# Fitting a nanobody to HapK

How does a binder hold a surface where greasy side chains, exposed backbone and charges lie side by side? Covering the greasy parts displaces water, but any polar group buried along the way needs a new partner. That was the problem posed by this site on the REDY-like protein HapK from Amnibacterium.

The target: MLRAVYVRTLKEGVTDDEYIDAWMPEGTAREDYPARVTVSHSTVDERSTVTVFEFEGDPEHVLDDLGALVRPDWRDRVGALVEHTDVETIFVETVSYGSVEAPASA

The starting nanobody, numbered sequentially: QVQLQESGGGLVQPGGSLRLSCAASGSSISKYYVGWYRQPPGKQREWVATIGVRGAAEYADSVKGRFAISRDNAKNTVYLQMNDLKPEDTAVYYCNADNFIDNSWGQGTQVTVSS

Here is the predicted structure of the unmutated complex.
């Protein structure tokens, strides 16, 4: 399990849909997306967000896996919506335990 | 840390061709997604083309069929072949290397398409 983690402060008035659309490939439905993505907002500064891409893959092929998850121009499109970025990095999961309830079907 | 230098720009007539080069140093370009971007006079920078680490290429609609991006990891270089050039292709062209943790930009090369 790999996690690409982005901690970003969004510009004033940027919505989650605008933000997600900046990197989401055209013609891909969220239900068909080959990774789990979460976008979370700070409880103390709503413009401070963390985006996590969770996907199965080999750390040696992480660039191919991430490249398939985003638009080719995502860096410029996301950058236009972001005031600053505090974290950009990729983690490999080494320990996992416990369970969480599956998201409700829409 | 990868450093990038563009070359191959110049003045060309409409319908002409140019080949841009993005030479990398300081690190291997093989570990990066490489994109070409352009900034037309008085406009914001726009995406042109991207090549993935295994050579898959994607293009902006405005350049499909006319431009071709390629990579040569042995020469540590990425190319943009530009054919059937039009006045609206006039811009400073930049390459960008991005590994999803960090990115680097070249300083740009001027392409001018004028009769």
């Amino acid at each position: 399990m790999l996690r690409a983690v982005y901690v970003r402060t969004l510009k004033e008035g940027v919505t989650d849909d605008e933000y997600i659309d900046a990197w989401m490939p055209e013609g891909t439905a969220r239900e068909d997306y080959p990774a789990r993505v979460t976008v979370s907002h700070s409880t103390v500064d709503e413009r401070s967000t963390v985006t996590v891409f969770e996907f199965e893959g080999d750390p040696e092929h992480v660039l191919d896996d991430l490249g398939a998850l985003v638009r080719p121009d995502w860096r410029d499109r996301v950058g236009a919506l972001v005031e600053h970025t505090d974290v950009e990095t990729i983690f490999v999961e080494t320990v996992s335990y416990g369970s969480v309830e599956a998201p409700a079907s829409a | 840390q990868v450093q990038l230098q563009e070359s191959g720009g110049g003045l060309v007539q409409p319908g002409g061709s140019l080949r841009l080069s993005c030479a990398a140093s300081g690190s291997s370009i093989s570990k990066y997604y490489v994109g070409w971007y352009r900034q037309p006079p008085g406009k914001q920078r726009e995406w042109v083309a991207t090549i993935g680490v295994r050579g898959a290429a994607e293009y902006a609609d405005s350049v499909k069929g006319r431009f071709a991006i390629s990579r040569d990891n042995a020469k540590n270089t990425v190319y943009l072949q530009m054919n059937d050039l039009k006045p609206e292709d006039t811009a400073v062209y930049y390459c960008n290397a991005d590994n999803f943790i960090d990115n680097s930009w070249g300083q740009g090369t001027q392409v001018t398409v004028s009769s």

Every structure and binding effect here was computed, and none was measured. Each variant was built on the baseline, the best design so far, and compared with it.

## 1. Positions 50 and 103

The binder's Thr50, which grazed the target's Pro72, went to Tyr, and Asn103, against the target's Arg75, to Pro. With these substitutions, the binder was predicted to bind less tightly. No reliable pose emerged to explain why.

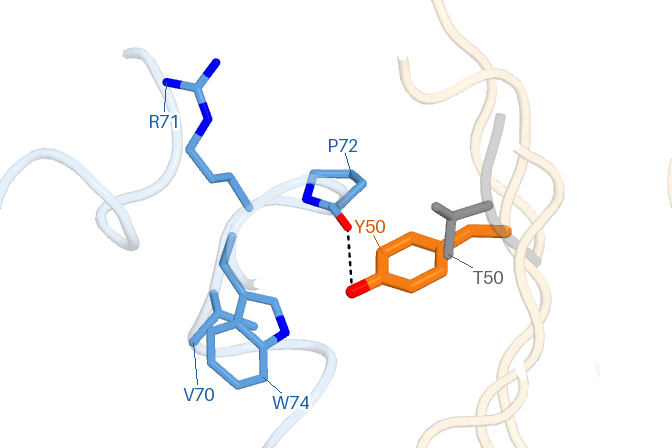
Thr50 to Tyr near target Pro72 and Trp74, with the old side chain gray, the new orange and target residues blue. Each close-up shows one of several predicted models, with close polar atoms joined by dashes; a bond that most other predictions lack is treated as absent in the text.

## 2. Positions 50 and 101

Next came Thr50 to Gln, beside the target's Pro72, and Ile101 to Val, where CDR3 touched the target's Ile90. Affinity was estimated to be close to the baseline's. Gln50 rested on Pro72 and Val101 spanned target residues Glu88 to Ile90, but broader contact did not earn them a place.

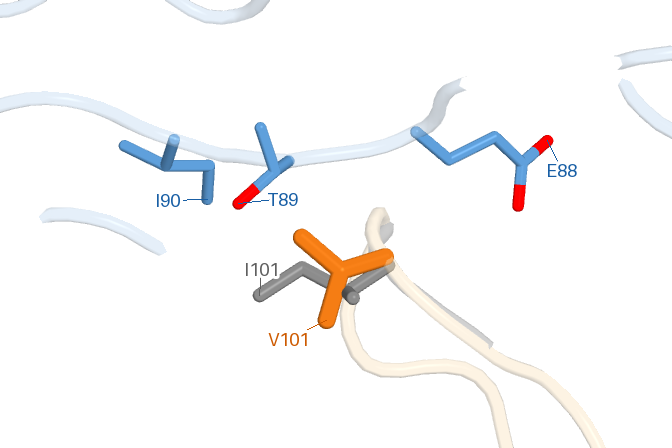
Ile101 to Val, with target Glu88, Thr89 and Ile90.

## 3. Positions 53 and 101

Val53 to Gly removed a side chain lying on the target's Leu63, while Ile101 to Leu reshaped the one on its Ile90. Against the baseline, predicted binding was worse. Losing cover over Leu63 might have mattered, but the pose was too uncertain to say.

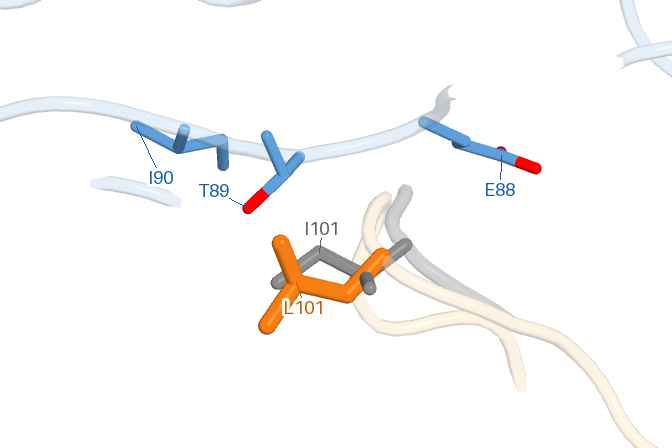
Ile101 to Leu, with target Glu88, Thr89 and Ile90.

## 4. Positions 52 and 53

In CDR2, Gly52, which had no steady contact, went to Tyr, and Val53, on the target's Leu63, to Thr. In their presence, modelled binding appeared enhanced, and both were carried forward.

Threonine has valine's shape plus a hydroxyl: it kept Leu63 and hydrogen-bonded to the target's Asp64. Tyr52 brushed the target around Gly67, while the binder's Tyr33 gained a hydrogen bond to target Trp74 and its Asn99 reached Leu63. Either substitution could have helped.

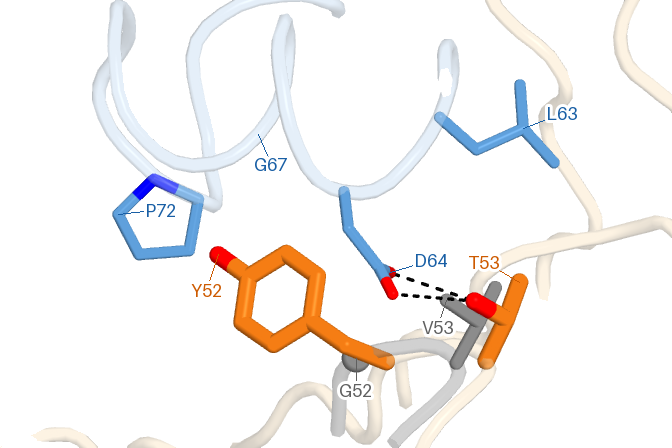
Val53 to Thr and Gly52 to Tyr, with target Leu63, Asp64 and Gly67.

## 5. Positions 101 and 103

Ile101, on the target's Ile90, went to Gln, and Asn103, on its Arg75, to Asp. In this binder, the pair boosted predicted binding and joined the baseline. Gln101 lay along the target's strand, hydrogen-bonding to Ile90's backbone, and Asp103 formed a salt bridge with Arg75. Both plausibly supplied polar partners.

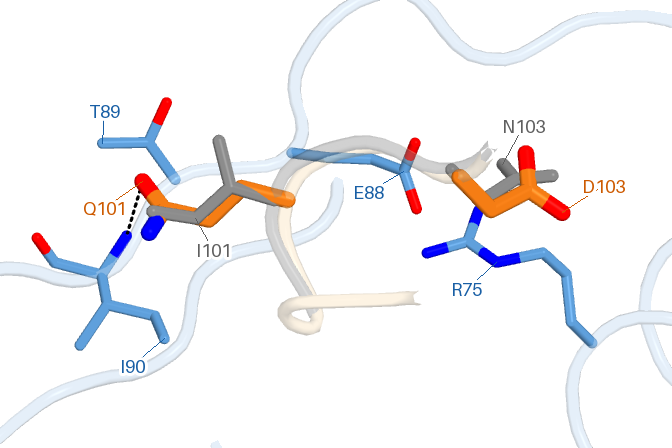
Ile101 to Gln and Asn103 to Asp, with target Arg75 and Glu88 to Ile90.

## 6. Position 58

Glu58, resting on the target's Pro72, went to Arg. For predicted binding, this was beneficial, and it was kept. Arginine retained Pro72 and hydrogen-bonded to the backbone of target Gly67 and Val70. Carbonyls are often exposed where a helix ends, and a long donor probably suited them as glutamate could not.

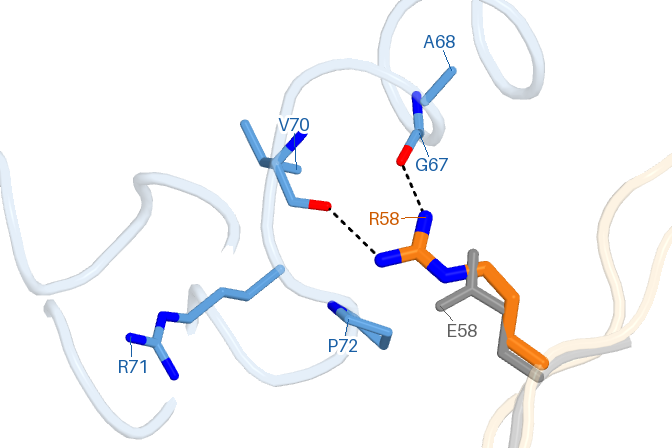
Glu58 to Arg, with target Gly67, Val70 and Pro72.

## 7. Positions 56 and 58

Ala56, without steady contact, went to Gly, and Arg58, bonded to the target's backbone, to Gln. With these changes, the modelled binder appeared to hold less tightly. Gly56 stayed clear, and Gln58 kept the target's Pro72 but lost the hydrogen bonds, perhaps for lack of reach.

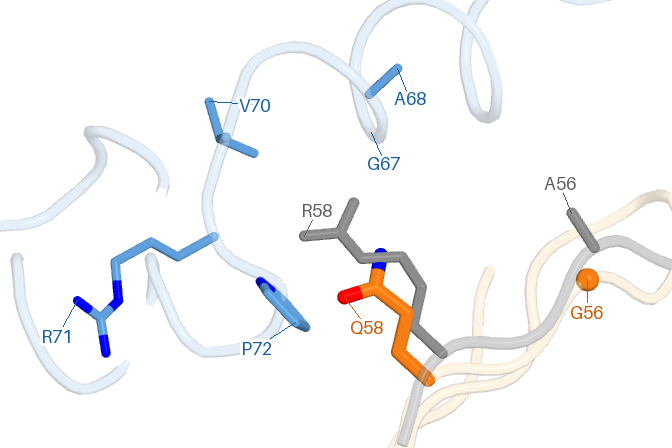
Arg58 to Gln and Ala56 to Gly, with target Gly67, Val70 and Pro72.

## 8. Positions 52 and 54

Tyr52, now against the target's Gly67, went to Glu, and Arg54, on its His61 and Asp64, to Tyr. Affinity was estimated to be far below the baseline's. Glu52 put negative charge beside Asp64, a likely repulsion, and Tyr54 swapped the His61 hydrogen bond for one to the backbone of target Glu60.

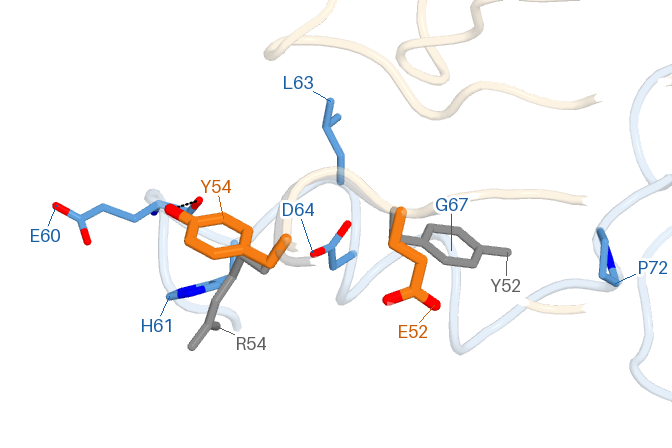
Arg54 to Tyr and Tyr52 to Glu, with target Glu60, His61 and Asp64.

## 9. Position 32

In CDR1, Tyr32, which only skimmed the target's Leu63, went to Thr. Compared with the baseline, predicted binding came out worse. Threonine skimmed Leu63 too, so the contacts left this unexplained.

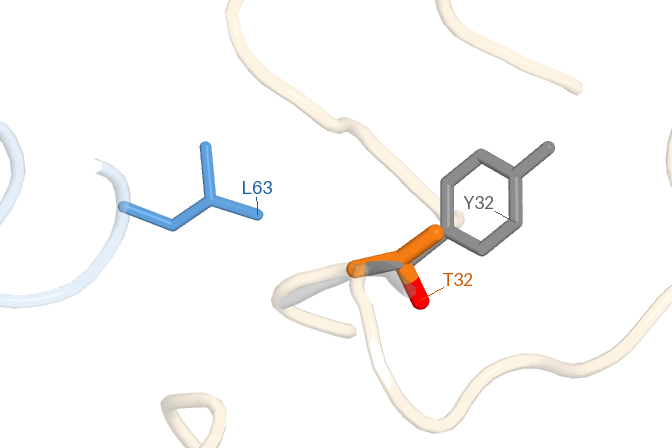
Tyr32 to Thr, with target Leu63.

## 10. Positions 50 and 99

Thr50, at the edge of the target's Pro72, went to Leu, and Asn99, on its Leu63, to Tyr. In their presence, modelled binding appeared greatly diminished. Leu50 met Pro72, but Tyr99 hardly reached Leu63, and the binder's Phe100 lost its backbone hydrogen bond to target Tyr6. Added bulk may have displaced CDR3.

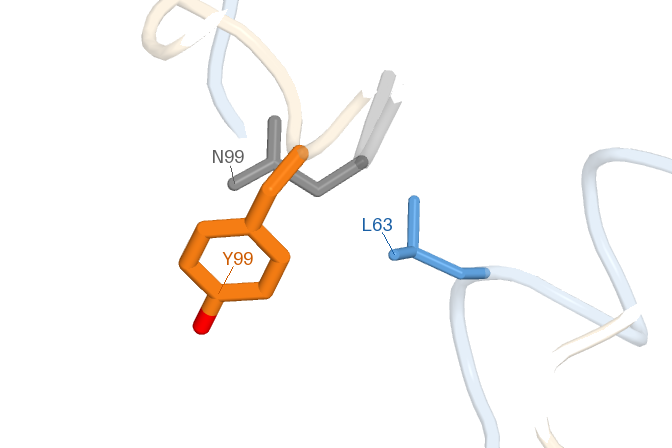
Asn99 to Tyr, with target Leu63.

## 11. Positions 32 and 100

Tyr32, just touching the target's Leu63, went to Phe, and Phe100, nestled among its Leu63, Leu66, Gly67, Val70 and Trp74, to Lys. This pair sharply reduced predicted binding. No dependable pose was found, though burying charge in so greasy a patch would likely be costly.

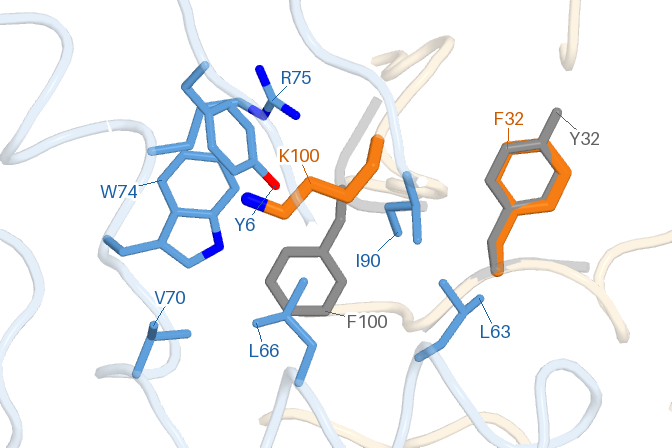
Phe100 to Lys and Tyr32 to Phe, laid onto the earlier pose, with target Leu66, Val70 and Trp74.

## 12. Positions 54 and 102

Arg54, hydrogen-bonded to the target's His61, went to Asp, and Asp102, glancing off its Arg75 and Glu88, to Tyr. For predicted binding, the combination was harmful. Tyr102 stayed peripheral, while Asp54 lost His61 and sat beside the target's Asp64, where like charges probably repelled.

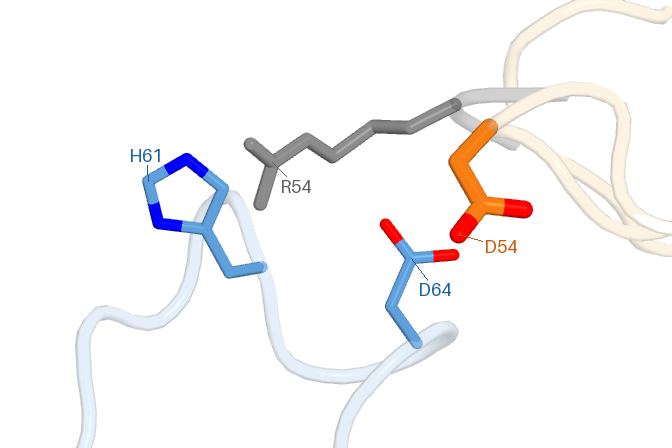
Arg54 to Asp, with target His61 and Asp64.

## 13. Positions 58 and 98

Arg58, the donor to the target's backbone, went to His, and Asp98, salt-bridged to its Arg75, to Met. With these substitutions, the binder was predicted to bind far less tightly. The pose shifted, leaving His58 on target Pro72 and Met98 on target Trp74. Packing apparently could not replace the lost polar anchors.

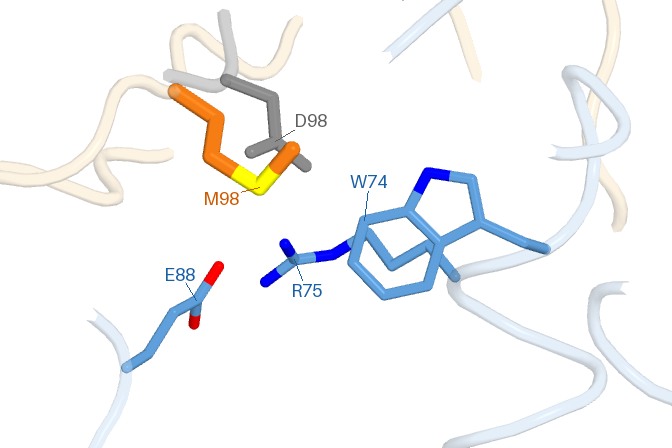
Asp98 to Met, with target Trp74, Arg75 and Glu88.

## 14. Positions 100 and 101

Phe100, in the target's hydrophobic patch, went to Ile, and Gln101, along its strand, to Arg. Estimated affinity fell far below the baseline's. Ile100 kept the target's Leu63 and Leu66 but lost Val70, Trp74 and the bond to Tyr6, while Arg101 barely made contact. A branched chain may have been a poor substitute for the flat ring.

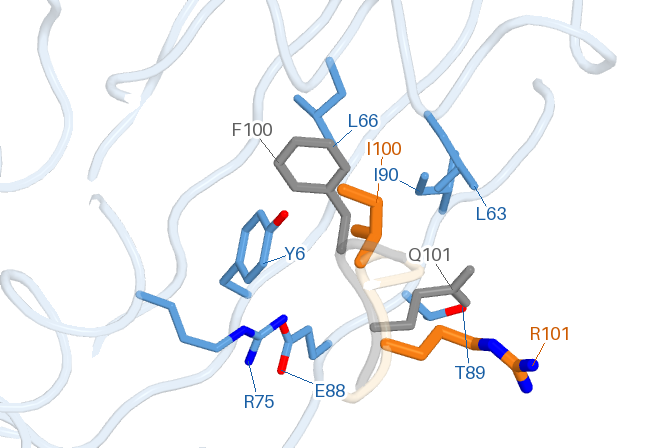
Phe100 to Ile and Gln101 to Arg, with target Tyr6, Leu66, Arg75 and Ile90.

## 15. Positions 53 and 54

Thr53 and Arg54, hydrogen-bonded to the target's Asp64 and His61, were changed together: Thr53 to Met and Arg54 to Leu. Against the baseline, predicted binding was much worse. Both still touched Asp64 and bonded to it through their backbones, suggesting that the missing side-chain hydrogen bonds mattered.

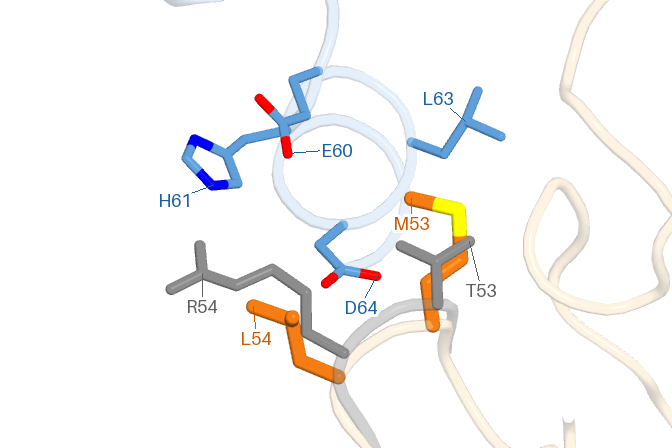
Arg54 to Leu and Thr53 to Met, with target His61, Leu63 and Asp64.

## 16. Positions 50 and 102

Thr50, grazing the target's Pro72, went to Asn, and Asp102, grazing its Arg75 and Glu88, to Glu. In their presence, modelled binding appeared diminished. Both remained marginal. The binder's Tyr33 lost its hydrogen bond to target Trp74, but the cause of the decline was unclear.

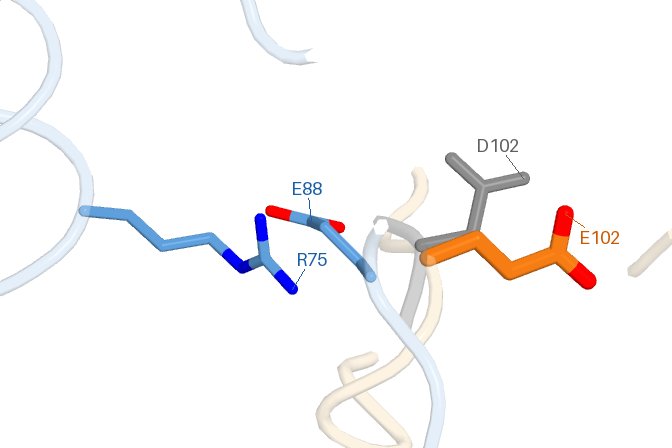
Asp102 to Glu, with target Arg75 and Glu88.

## 17. Positions 52 and 99

Tyr52, on the target's Gly67, went to Leu, and Asn99, on its Leu63, to Asp. Together they greatly reduced predicted binding. Leu52 met the target's Asp64 instead of Gly67, Asp99 set a charge against Leu63, and the binder's Tyr33 again let go of target Trp74. Either mismatch could have been responsible.

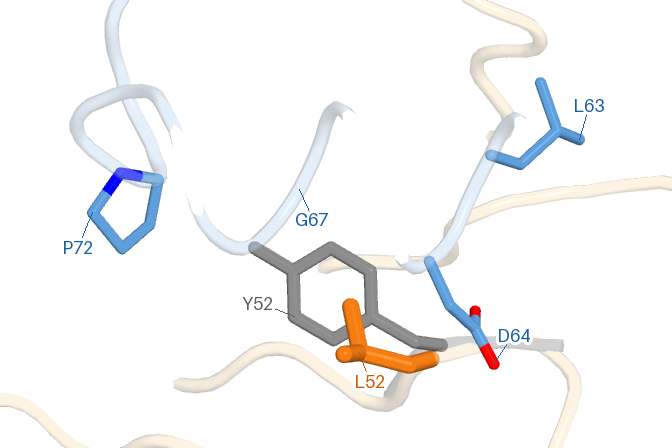
Tyr52 to Leu, with target Leu63, Asp64 and Gly67.

## 18. Positions 33 and 54

Tyr33, hydrogen-bonded to the target's Trp74, went to His, and Arg54, bonded to its His61, to Thr. For predicted binding, this was detrimental. His33 settled on the target's Leu63, and Thr54 barely met its Asp64. The shorter side chains seemingly could not reach the old partners.

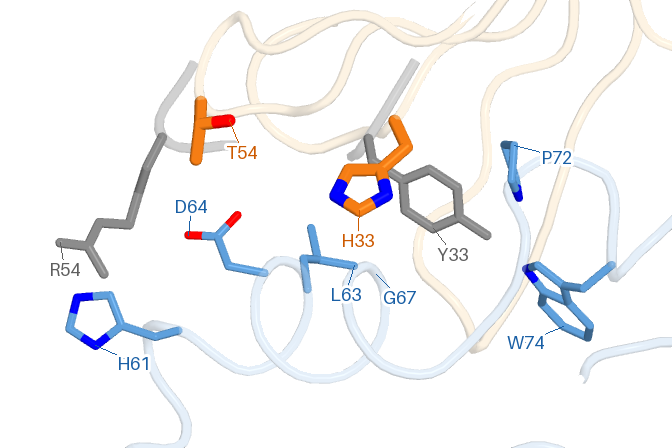
Tyr33 to His and Arg54 to Thr, with target His61, Leu63, Asp64 and Trp74.

## 19. Position 101

Gln101, lying along target residues Glu88 to Ile90, went to Thr. With this substitution, the modelled binder appeared to bind about as tightly, and the baseline stood. Threonine kept Glu88 and Thr89 but lost Ile90. That tolerance hinted that Asp103 had contributed more in variant 5, although it was never tested alone.

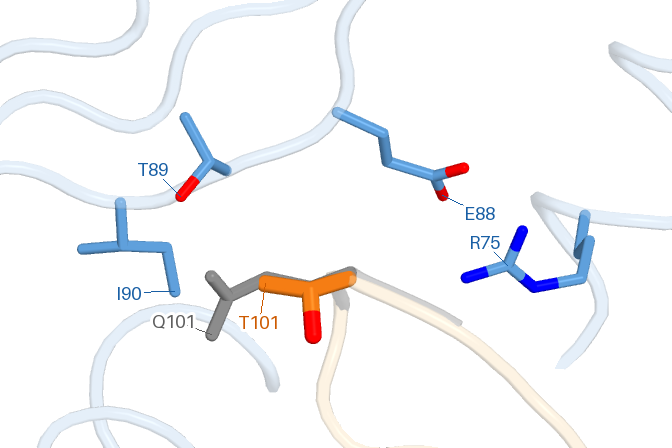
Gln101 to Thr, with target Glu88, Thr89 and Ile90.

## What this target wants

The best design was variant 6, carrying Gly52 to Tyr, Val53 to Thr, Glu58 to Arg, Ile101 to Gln and Asn103 to Asp. It had a confidently modelled interface and was predicted to bind far better than the start.

Its sequence: QVQLQESGGGLVQPGGSLRLSCAASGSSISKYYVGWYRQPPGKQREWVATIYTRGAARYADSVKGRFAISRDNAKNTVYLQMNDLKPEDTAVYYCNADNFQDDSWGQGTQVTVSS

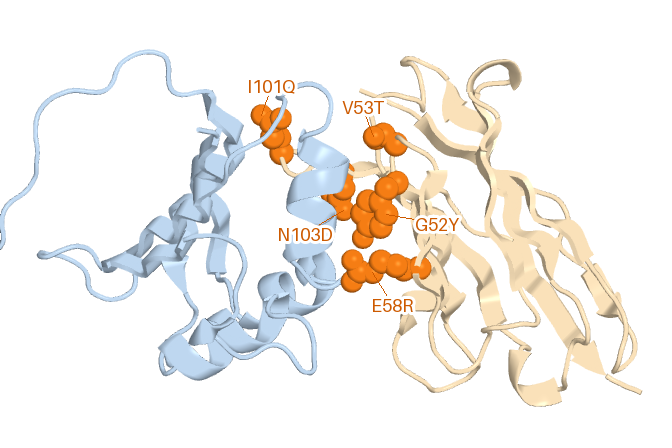
The final complex, with the target pale blue, the binder pale orange and side chains differing from the start as orange spheres.

The predictions favored a hydrophobic core ringed by matched polar groups. On the binder, that meant aromatic Phe100 in the target's patch around Leu66, Val70 and Trp74, with Tyr52 over Gly67 and Trp47 on Pro72. Hydrogen bonds came from the binder's Tyr33, Thr53 and Arg54 to the target's Trp74, Asp64 and His61, respectively. Arg58, the only gain isolated by a single substitution, supplied a long donor for the target's backbone. Acids at binder positions 98 and 103 paired with target Arg75, and framework Arg45 with target Asp76.

Binder position 101 accepted either Gln or Thr, whereas Tyr32 was worth keeping despite its faint contact. Though mostly from paired substitutions, the predictions argued against acids near the target's Asp64, charge in its hydrophobic patch, bulk or charge at binder position 99, and trading polar anchors for packing alone.